Designing a nanobody against a CPCC domain protein from Escherichia fergusonii

The target, from a cysteine-rich CPCC domain-containing protein: MENNSSMSGIACNACGYLVFASKEDAFFEICPVCHWQNDGKTGDQYSSCNHATPNEYKKTEIFQKQIAQIVIKSKK

The starting nanobody: QVQLVESGGGSVQAGGSLRLSCAASGQISSIDAMGWFRQAPGKEREGVAALRTSDGSTYYADSVKGRFTVSLDNAKNTVYLQMNSLKPEDTALYYCAAMEVRYLGGPPLYRKDYWGQGTQVTVSA

Structure prediction before any mutation:
């Protein structure tokens, strides 16, 4: 996977960051930002892999903490 | 090292069924997920189905959901793709992939390091 901070990219369905280079790379892949396993579920669709919907996951303290760490480290 | 050997491809009429097999050998205890990908002429390779070995969780592309089933036979170290109700748009070269979770100083990521050679599936109208 190329390590550019801005790829032409496919978004994680939970956090929305463009973290995947292609549909192949995104398939069943764990988001490097928020750790959601990308199984095609969006919004209020329940994900059996993650035992949550994306909307439920975004409300968790763990998710908010992971997003906050990215903002702090944006220069690197 | 993991080696993957695919079989079961062929030609079938629309509405038919095929079962693909992918036998894994080598250091297979390191494999955290196995999956099937396909590439039709002139298209990017796309994910079809995947299975996480730790708990049996599966994921399917929307285009195959309800028609294809991925499964694992631990005794034979073989993953299968049962393809039912086949359509001409399922025509593609199908690849098996094995994935390891890597922790390289950051969040876990699957590395799709191991691929089979591909097996052709052709569905005629």

Residues are numbered sequentially along each chain, without an antibody numbering scheme. All structures and changes in binding described here are computed predictions, not measurements.

The starting site surrounds the target's Phe28, which is covered by the binder's Ala33, Ala50, Arg52, Tyr59 and Tyr110. These come from the binding loops CDR1, CDR2 and CDR3. Nearby, the target's Glu24 and Glu29 form salt bridges with the binder's Arg45 and Lys112, respectively, while CDR3 rests against the target's Pro32 and His35. Each round makes substitutions in the working design, the best nanobody so far, and is judged against it.

Round 1. Problem: What happens on changing arginine 52 to leucine and tyrosine 59 to phenylalanine in CDR2, with tyrosine 110 to threonine in CDR3? Solution: The combination is predicted to be deleterious and is dropped. All three original residues lie against the target's Phe28, and Arg52 and Tyr110 also hydrogen-bond to its Gln37. The variant has no reliable binding mode, so the cost cannot be divided among them.

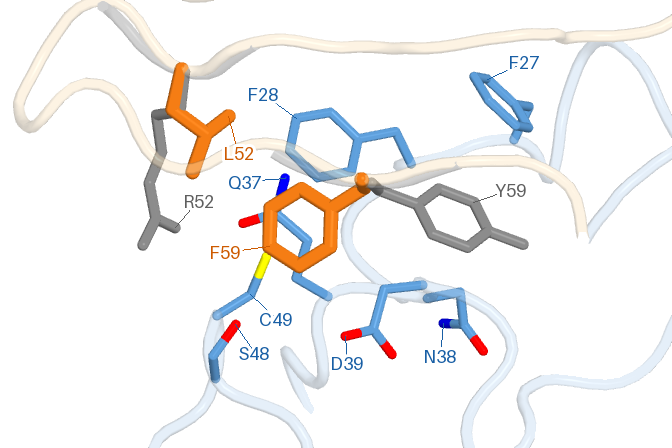
Phe59 and Leu52 are overlaid on the earlier pose near target Phe27, Phe28 and Gln37, with old side chains gray, new ones orange and target residues blue. The close-ups each come from a single predicted structure, whose polar contacts are dashed; the text counts only contacts that most of the models share.

Round 2. Problem: How does arginine 52 to asparagine fare alone? Solution: It is predicted to destabilize the complex, so Arg52 stays. Arginine packs against the target's Phe28 and hydrogen-bonds to Gln37 and the Cys49 backbone. Asparagine is polar too, but probably too short to span these partners, and its placement is uncertain.

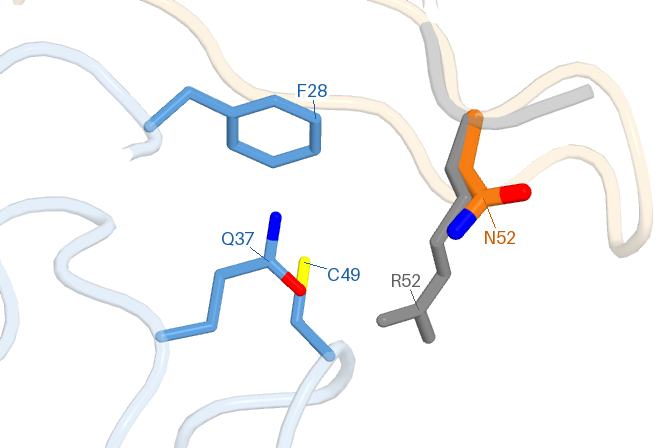
Arginine 52 to asparagine is shown on the earlier pose with target Phe28, Gln37 and Cys49.

Round 3. Problem: What comes of leucine 109 to phenylalanine in CDR3? Solution: The substitution is predicted to be neutral and is not kept. Leucine sits against the target's Pro32, whereas phenylalanine only grazes Glu29 and Ile30. The larger ring apparently finds nothing extra to grip.

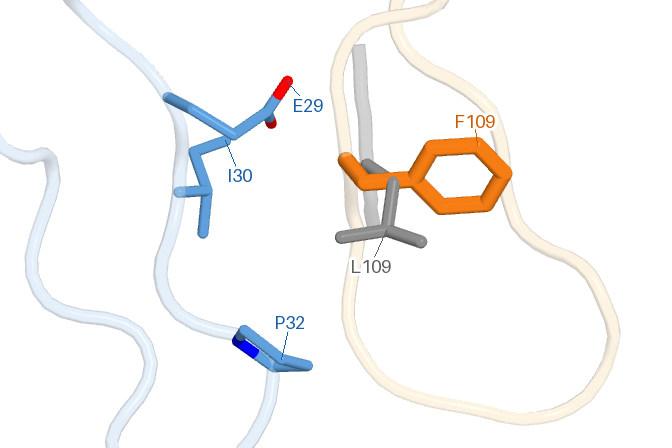
Leucine 109 to phenylalanine appears beside target Glu29, Ile30 and Pro32.

Round 4. Problem: What if CDR3 takes tyrosine 103 to arginine, proline 107 to arginine and tyrosine 110 to arginine? Solution: The set is predicted to be deleterious and is discarded. Tyr103 has no lasting contact, but Pro107 lies on the target's Pro32 and His35, and Tyr110 on Phe28. Losing those rings may matter, though no dependable pose emerges to show it.

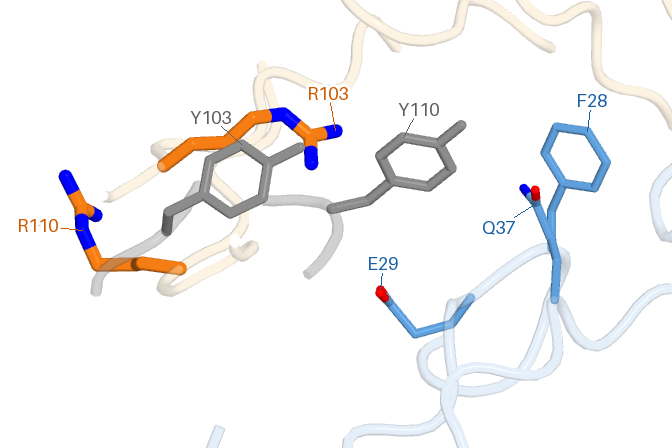
Arginines replacing Tyr110 and Tyr103 are overlaid on the earlier pose with target Phe28, Glu29 and Gln37.

Round 5. Problem: What follows from tyrosine 59 to serine, leucine 109 to proline and lysine 112 to arginine? Solution: Together they are predicted to destabilize the complex and are set aside. Serine cannot match the spread of Tyr59 over the target's Phe27, Phe28, Asp39 and Gly40. Proline may constrain CDR3 near target Pro32, while arginine keeps the charge that pairs with Glu29. With the pose unresolved, no single cause stands out.

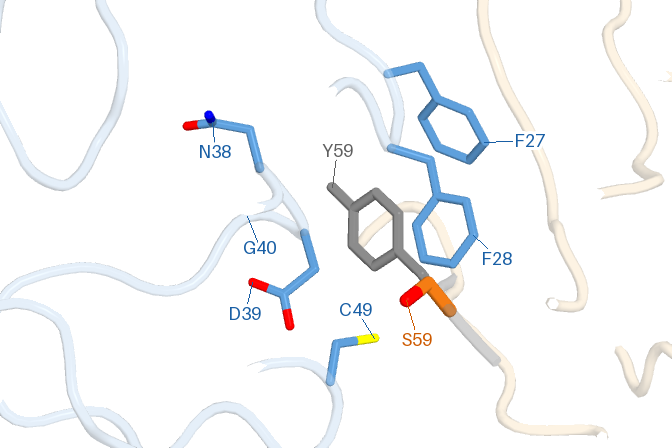
Tyrosine 59 to serine is drawn on the earlier pose near target Phe27, Phe28, Asp39 and Gly40.

Round 6. Problem: What is the effect of arginine 52 to phenylalanine? Solution: The prediction is deleterious, and Arg52 remains. A ring could in principle stack on the target's Phe28, but it cannot hydrogen-bond to Gln37 or Cys49, and no convincing pose appears. Taken with round 2, this suggests a need for both reach and hydrogen-bond donors.

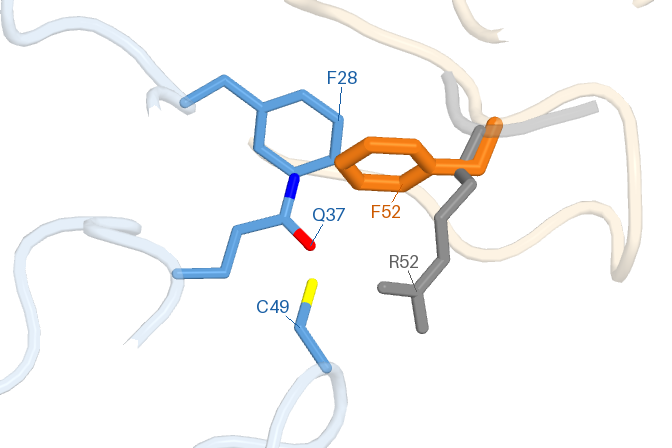
Arginine 52 to phenylalanine is placed on the earlier pose among target Phe28, Gln37 and Cys49.

Round 7. Problem: How does the complex respond to tyrosine 110 to histidine? Solution: The change is predicted to destabilize it and is dropped. Tyr110 packs on the target's Phe28, hydrogen-bonds to Gln37 and makes a backbone hydrogen bond with Glu29. The smaller histidine may not bridge that distance in this arrangement, although its own contacts cannot be established.

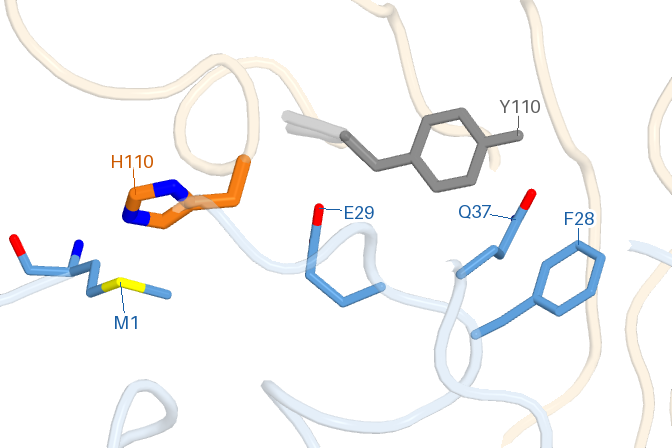
Tyrosine 110 to histidine is superimposed on the earlier pose near target Phe28, Glu29 and Gln37.

Round 8. Problem: What does tyrosine 103 to arginine do by itself? Solution: It is predicted to be beneficial and enters the working design. Neither side chain holds a steady contact, but the binder's Pro108 now packs on target His35, and Tyr110 on Gln37. The effect may be indirect, through loop shape or attraction to an acidic target. Round 4's loss therefore probably involves its other substitutions.

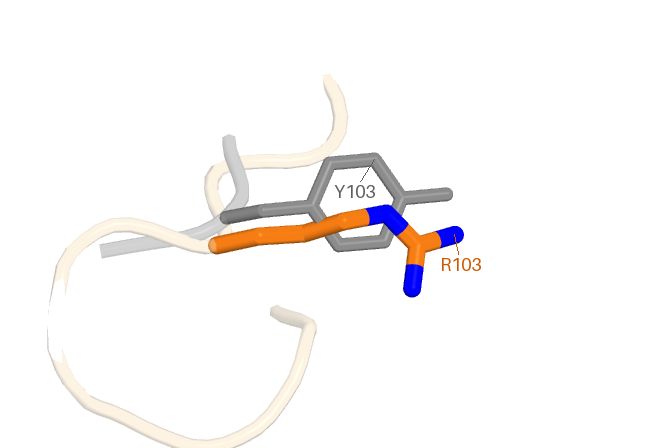
Tyrosine 103 to arginine is shown, with no target residue near enough to draw.

Round 9. Problem: What results from arginine 52 to threonine, tyrosine 59 to asparagine and proline 108 to valine? Solution: The trio is predicted to be strongly deleterious and is rejected. It shortens two side chains covering the target's Phe28 and replaces the proline against His35. No trustworthy pose remains, though the loss fits the earlier results at position 52.

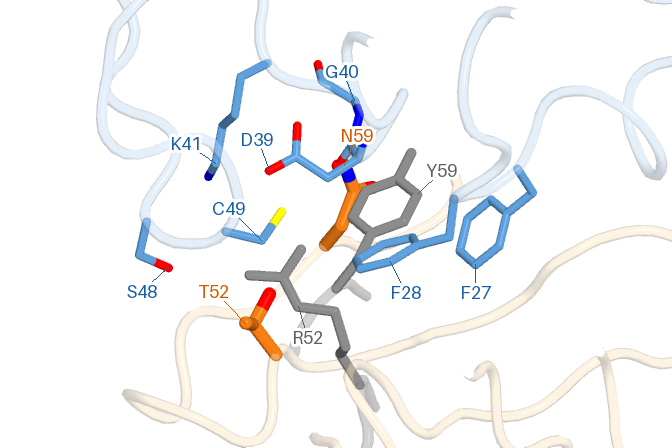
Tyrosine 59 to asparagine and arginine 52 to threonine appear with target Phe27, Phe28, Asp39 and Cys49.

Round 10. Problem: What about aspartate 55 to asparagine in CDR2? Solution: This is predicted to destabilize the complex greatly, so Asp55 stays. It only brushes the target's Ser48, and the variant cannot be placed reliably, so contacts do not explain the loss. The negative charge might help organize CDR2.

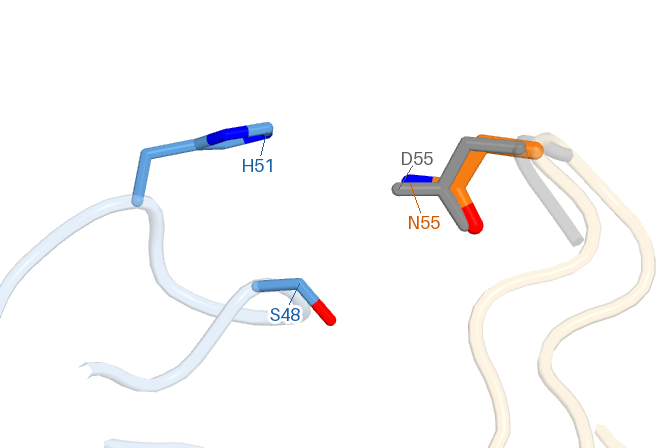
Aspartate 55 to asparagine is overlaid on the earlier pose beside target Ser48 and His51.

Round 11. Problem: How do arginine 52 to asparagine, proline 107 to leucine and tyrosine 110 to tryptophan fare together? Solution: They are predicted to be highly deleterious and are not adopted. Pro107 lies against the target's Pro32 and His35, and Tyr110 against Phe28, Ile30 and Gln37. The new pose is uncertain, and since Asn52 is unfavorable alone, little can be concluded about leucine or tryptophan.

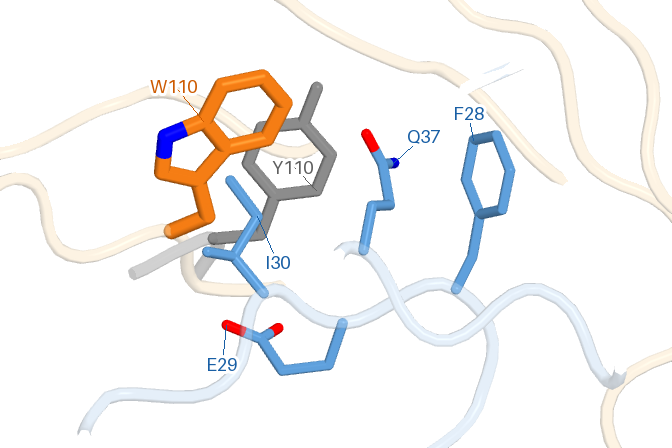
Tyrosine 110 to tryptophan is shown on the earlier pose with target Phe28, Glu29, Ile30 and Gln37.

Round 12. Problem: What happens with alanine 33 to glutamine in CDR1, plus proline 108 to methionine and tyrosine 110 to arginine? Solution: The combination is predicted to stabilize the complex greatly and becomes the working design. Gln33 keeps alanine's packing on the target's Phe28 and adds a hydrogen bond to its backbone. Position 108 moves from target His35 to Val19 and Val33, a nonpolar patch suited to methionine. Position 110 leaves Phe28 to pack on Glu29 and Pro32 and hydrogen-bond to the Ile30 backbone.

The pose shifts as well. The binder's Pro107 and Leu109 release target Pro32, while its Arg102 engages Glu29 and Ile30, and its Leu104 meets His35. The gain belongs to the whole set, and the presence of Arg110 in round 4 shows how much context can matter.

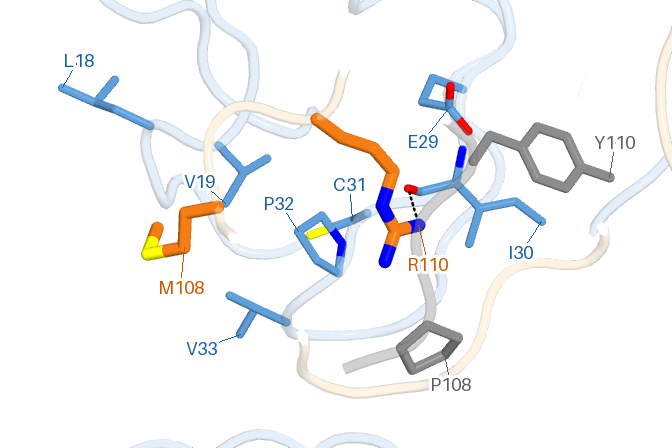
Tyrosine 110 to arginine and proline 108 to methionine appear near target Val19, Glu29, Pro32 and Val33, with the old binder overlaid on the new pose.

Round 13. Problem: What does arginine 102 to glutamine do in CDR3? Solution: It is predicted to be strongly deleterious, and Arg102 is retained. Arginine forms a salt bridge with the target's Glu29 and packs on Ile30. Glutamine is shorter and uncharged, which plausibly explains why no well-defined pose survives.

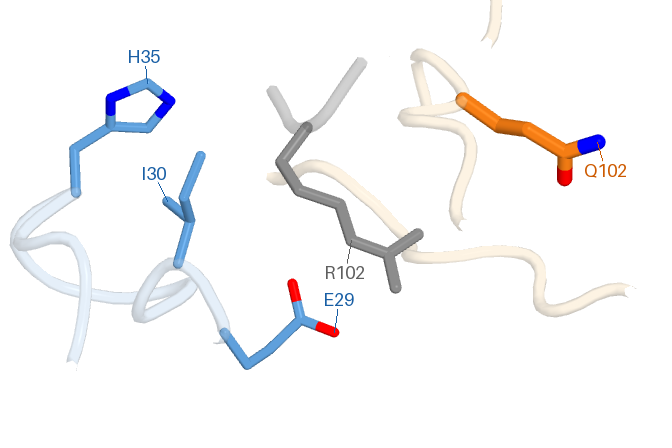
Arginine 102 to glutamine is drawn on the earlier pose with target Glu29, Ile30 and His35.

Round 14. Problem: How does arginine 52 to asparagine behave in the current working design? Solution: It is predicted to destabilize the complex severely and is dropped. Even after the shift, Arg52 links the target's Phe28, Gln37 and Cys49. Asparagine again yields no reliable pose, suggesting that the new CDR3 contacts cannot replace this anchor.

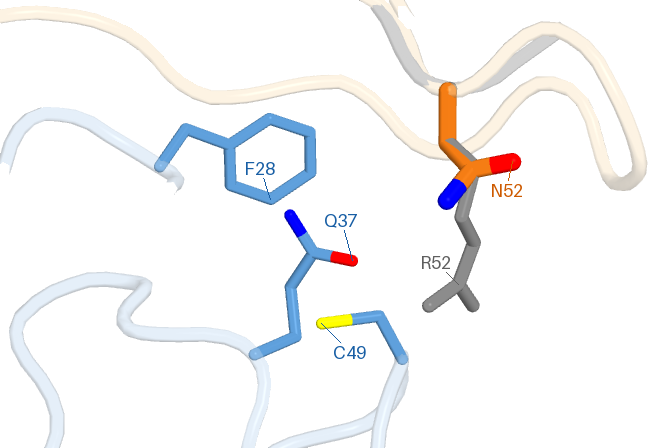
Asparagine replacing Arg52 is superimposed on the earlier pose near target Phe28, Gln37 and Cys49.

Round 15. Problem: What follows from leucine 109 to tyrosine, arginine 110 to asparagine and arginine 111 to tyrosine? Solution: The predicted effect is highly deleterious, and none is kept. Leu109 now lies along the target's Val19 and Phe20, Arg110 contacts Glu29, Ile30 and Pro32, and Arg111 forms a salt bridge with Asp25. Removing positive charge beside these acids is a plausible cause, but the variant's pose is undetermined.

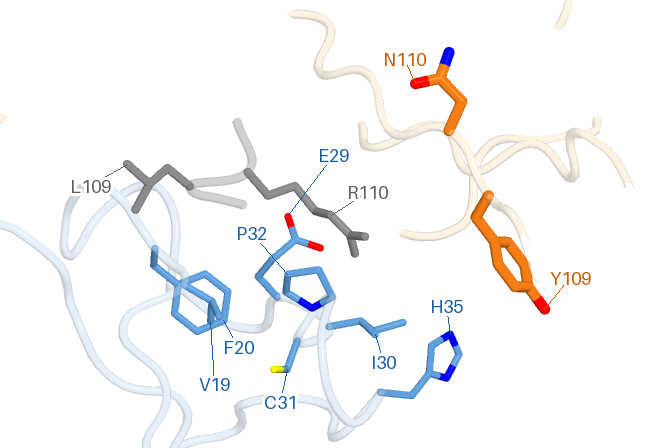
Arginine 110 to asparagine and leucine 109 to tyrosine are overlaid on the earlier pose near target Val19, Phe20, Glu29 and Pro32.

Round 16. Problem: What is the effect of aspartate 32 to leucine in CDR1? Solution: A large destabilization is predicted, so Asp32 stays. Aspartate only skims the target's Ile30, and leucine makes no steady contact. The pose moves, separating the binder's Tyr59 from target Gly40 and its Arg102 from Ile30. Asp32 may therefore help position the loops.

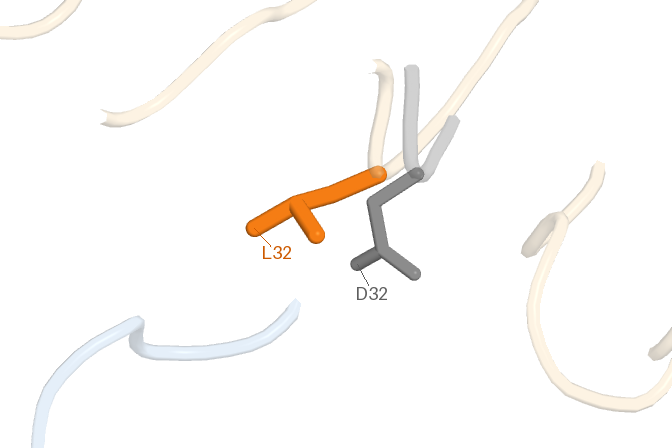
Aspartate 32 to leucine is shown with the old binder overlaid on the new pose and no target residue within drawing range.

Round 17. Problem: What comes of isoleucine 28 to threonine in CDR1, threonine 53 to leucine in CDR2 and leucine 109 to phenylalanine? Solution: The set is predicted to be beneficial and is carried forward. Positions 28 and 53 make no lasting target contact before or after. Phe109 preserves the backbone hydrogen bond with target Val19 and the packing on Val19 and Phe20, and also reaches Ala21. Meanwhile the binder's Arg110 loses its contacts with Glu29, Ile30 and Pro32. The ring faces a different surface than in round 3 and may contribute, but its effect is not isolated.

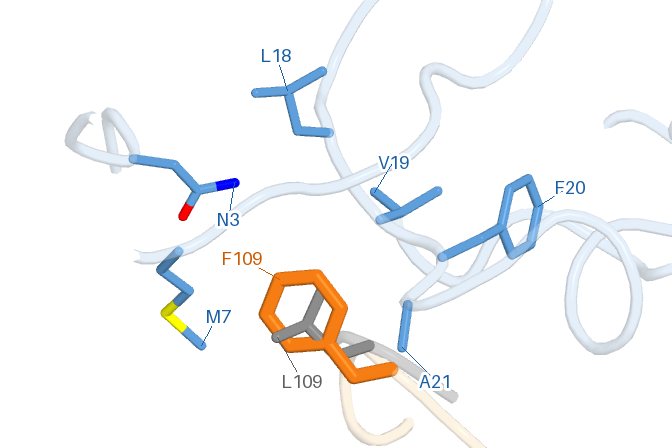
Leucine 109 to phenylalanine appears beside target Leu18, Val19, Phe20 and Ala21.

Round 18. Problem: How does arginine 102 to histidine fare? Solution: It is predicted to be strongly deleterious and is rejected. Histidine keeps none of arginine's contacts with the target's Glu29, Ile30 and His35. The binder's Met99 and Arg110 move onto Glu29, but its Gln33, Leu104 and Gly105 lose contacts with target Phe28, Gln66 and Pro32, respectively. As with glutamine, a shorter, largely uncharged side chain seems unable to hold the loop in place.

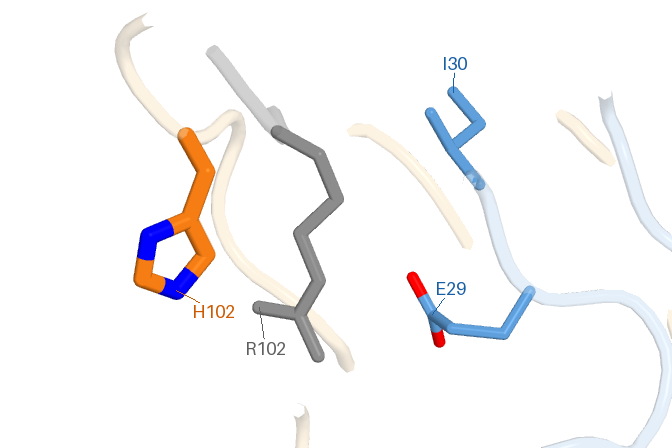
Arginine 102 to histidine is shown with target Glu29 and Ile30.

The best design overall comes from round 17 and carries Thr28, Gln33, Leu53, Arg103, Met108, Phe109 and Arg110. Its interface is confidently modelled, and it is predicted to form a far more stable complex than the starting nanobody.

Its sequence: QVQLVESGGGSVQAGGSLRLSCAASGQTSSIDQMGWFRQAPGKEREGVAALRLSDGSTYYADSVKGRFTVSLDNAKNTVYLQMNSLKPEDTALYYCAAMEVRRLGGPMFRRKDYWGQGTQVTVSA

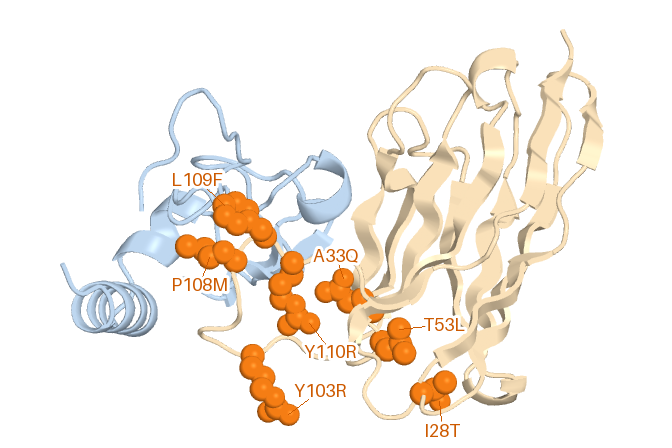
The final complex has the target in pale blue, the binder in pale orange and side chains that differ from the start as orange spheres.

What does this target want from a binder? The predictions favor close cover of its Phe27 and Phe28, supplied here by the binder's Gln33, Phe37, Ala50, Arg52 and Tyr59. Position 52 appears to need arginine's length and hydrogen bonds. They also favor positive side chains opposite the target's acids: Arg45 at Glu24, Arg111 at Asp25, and Arg102 and Lys112 at Glu29. Of these, only Arg102 is tested alone. The favored CDR3 lays nonpolar Met108 and Phe109 on the target's Val19, Phe20, Ala21 and Val33, with Leu104 against His35 and Gln66.

The predictions argue against replacing Arg52 or Arg102 with shorter, uncharged residues, and against treating lightly engaged positions as free to change. Asp32 and Asp55 hardly contact the target, yet the substitution tried at each carries a large predicted cost.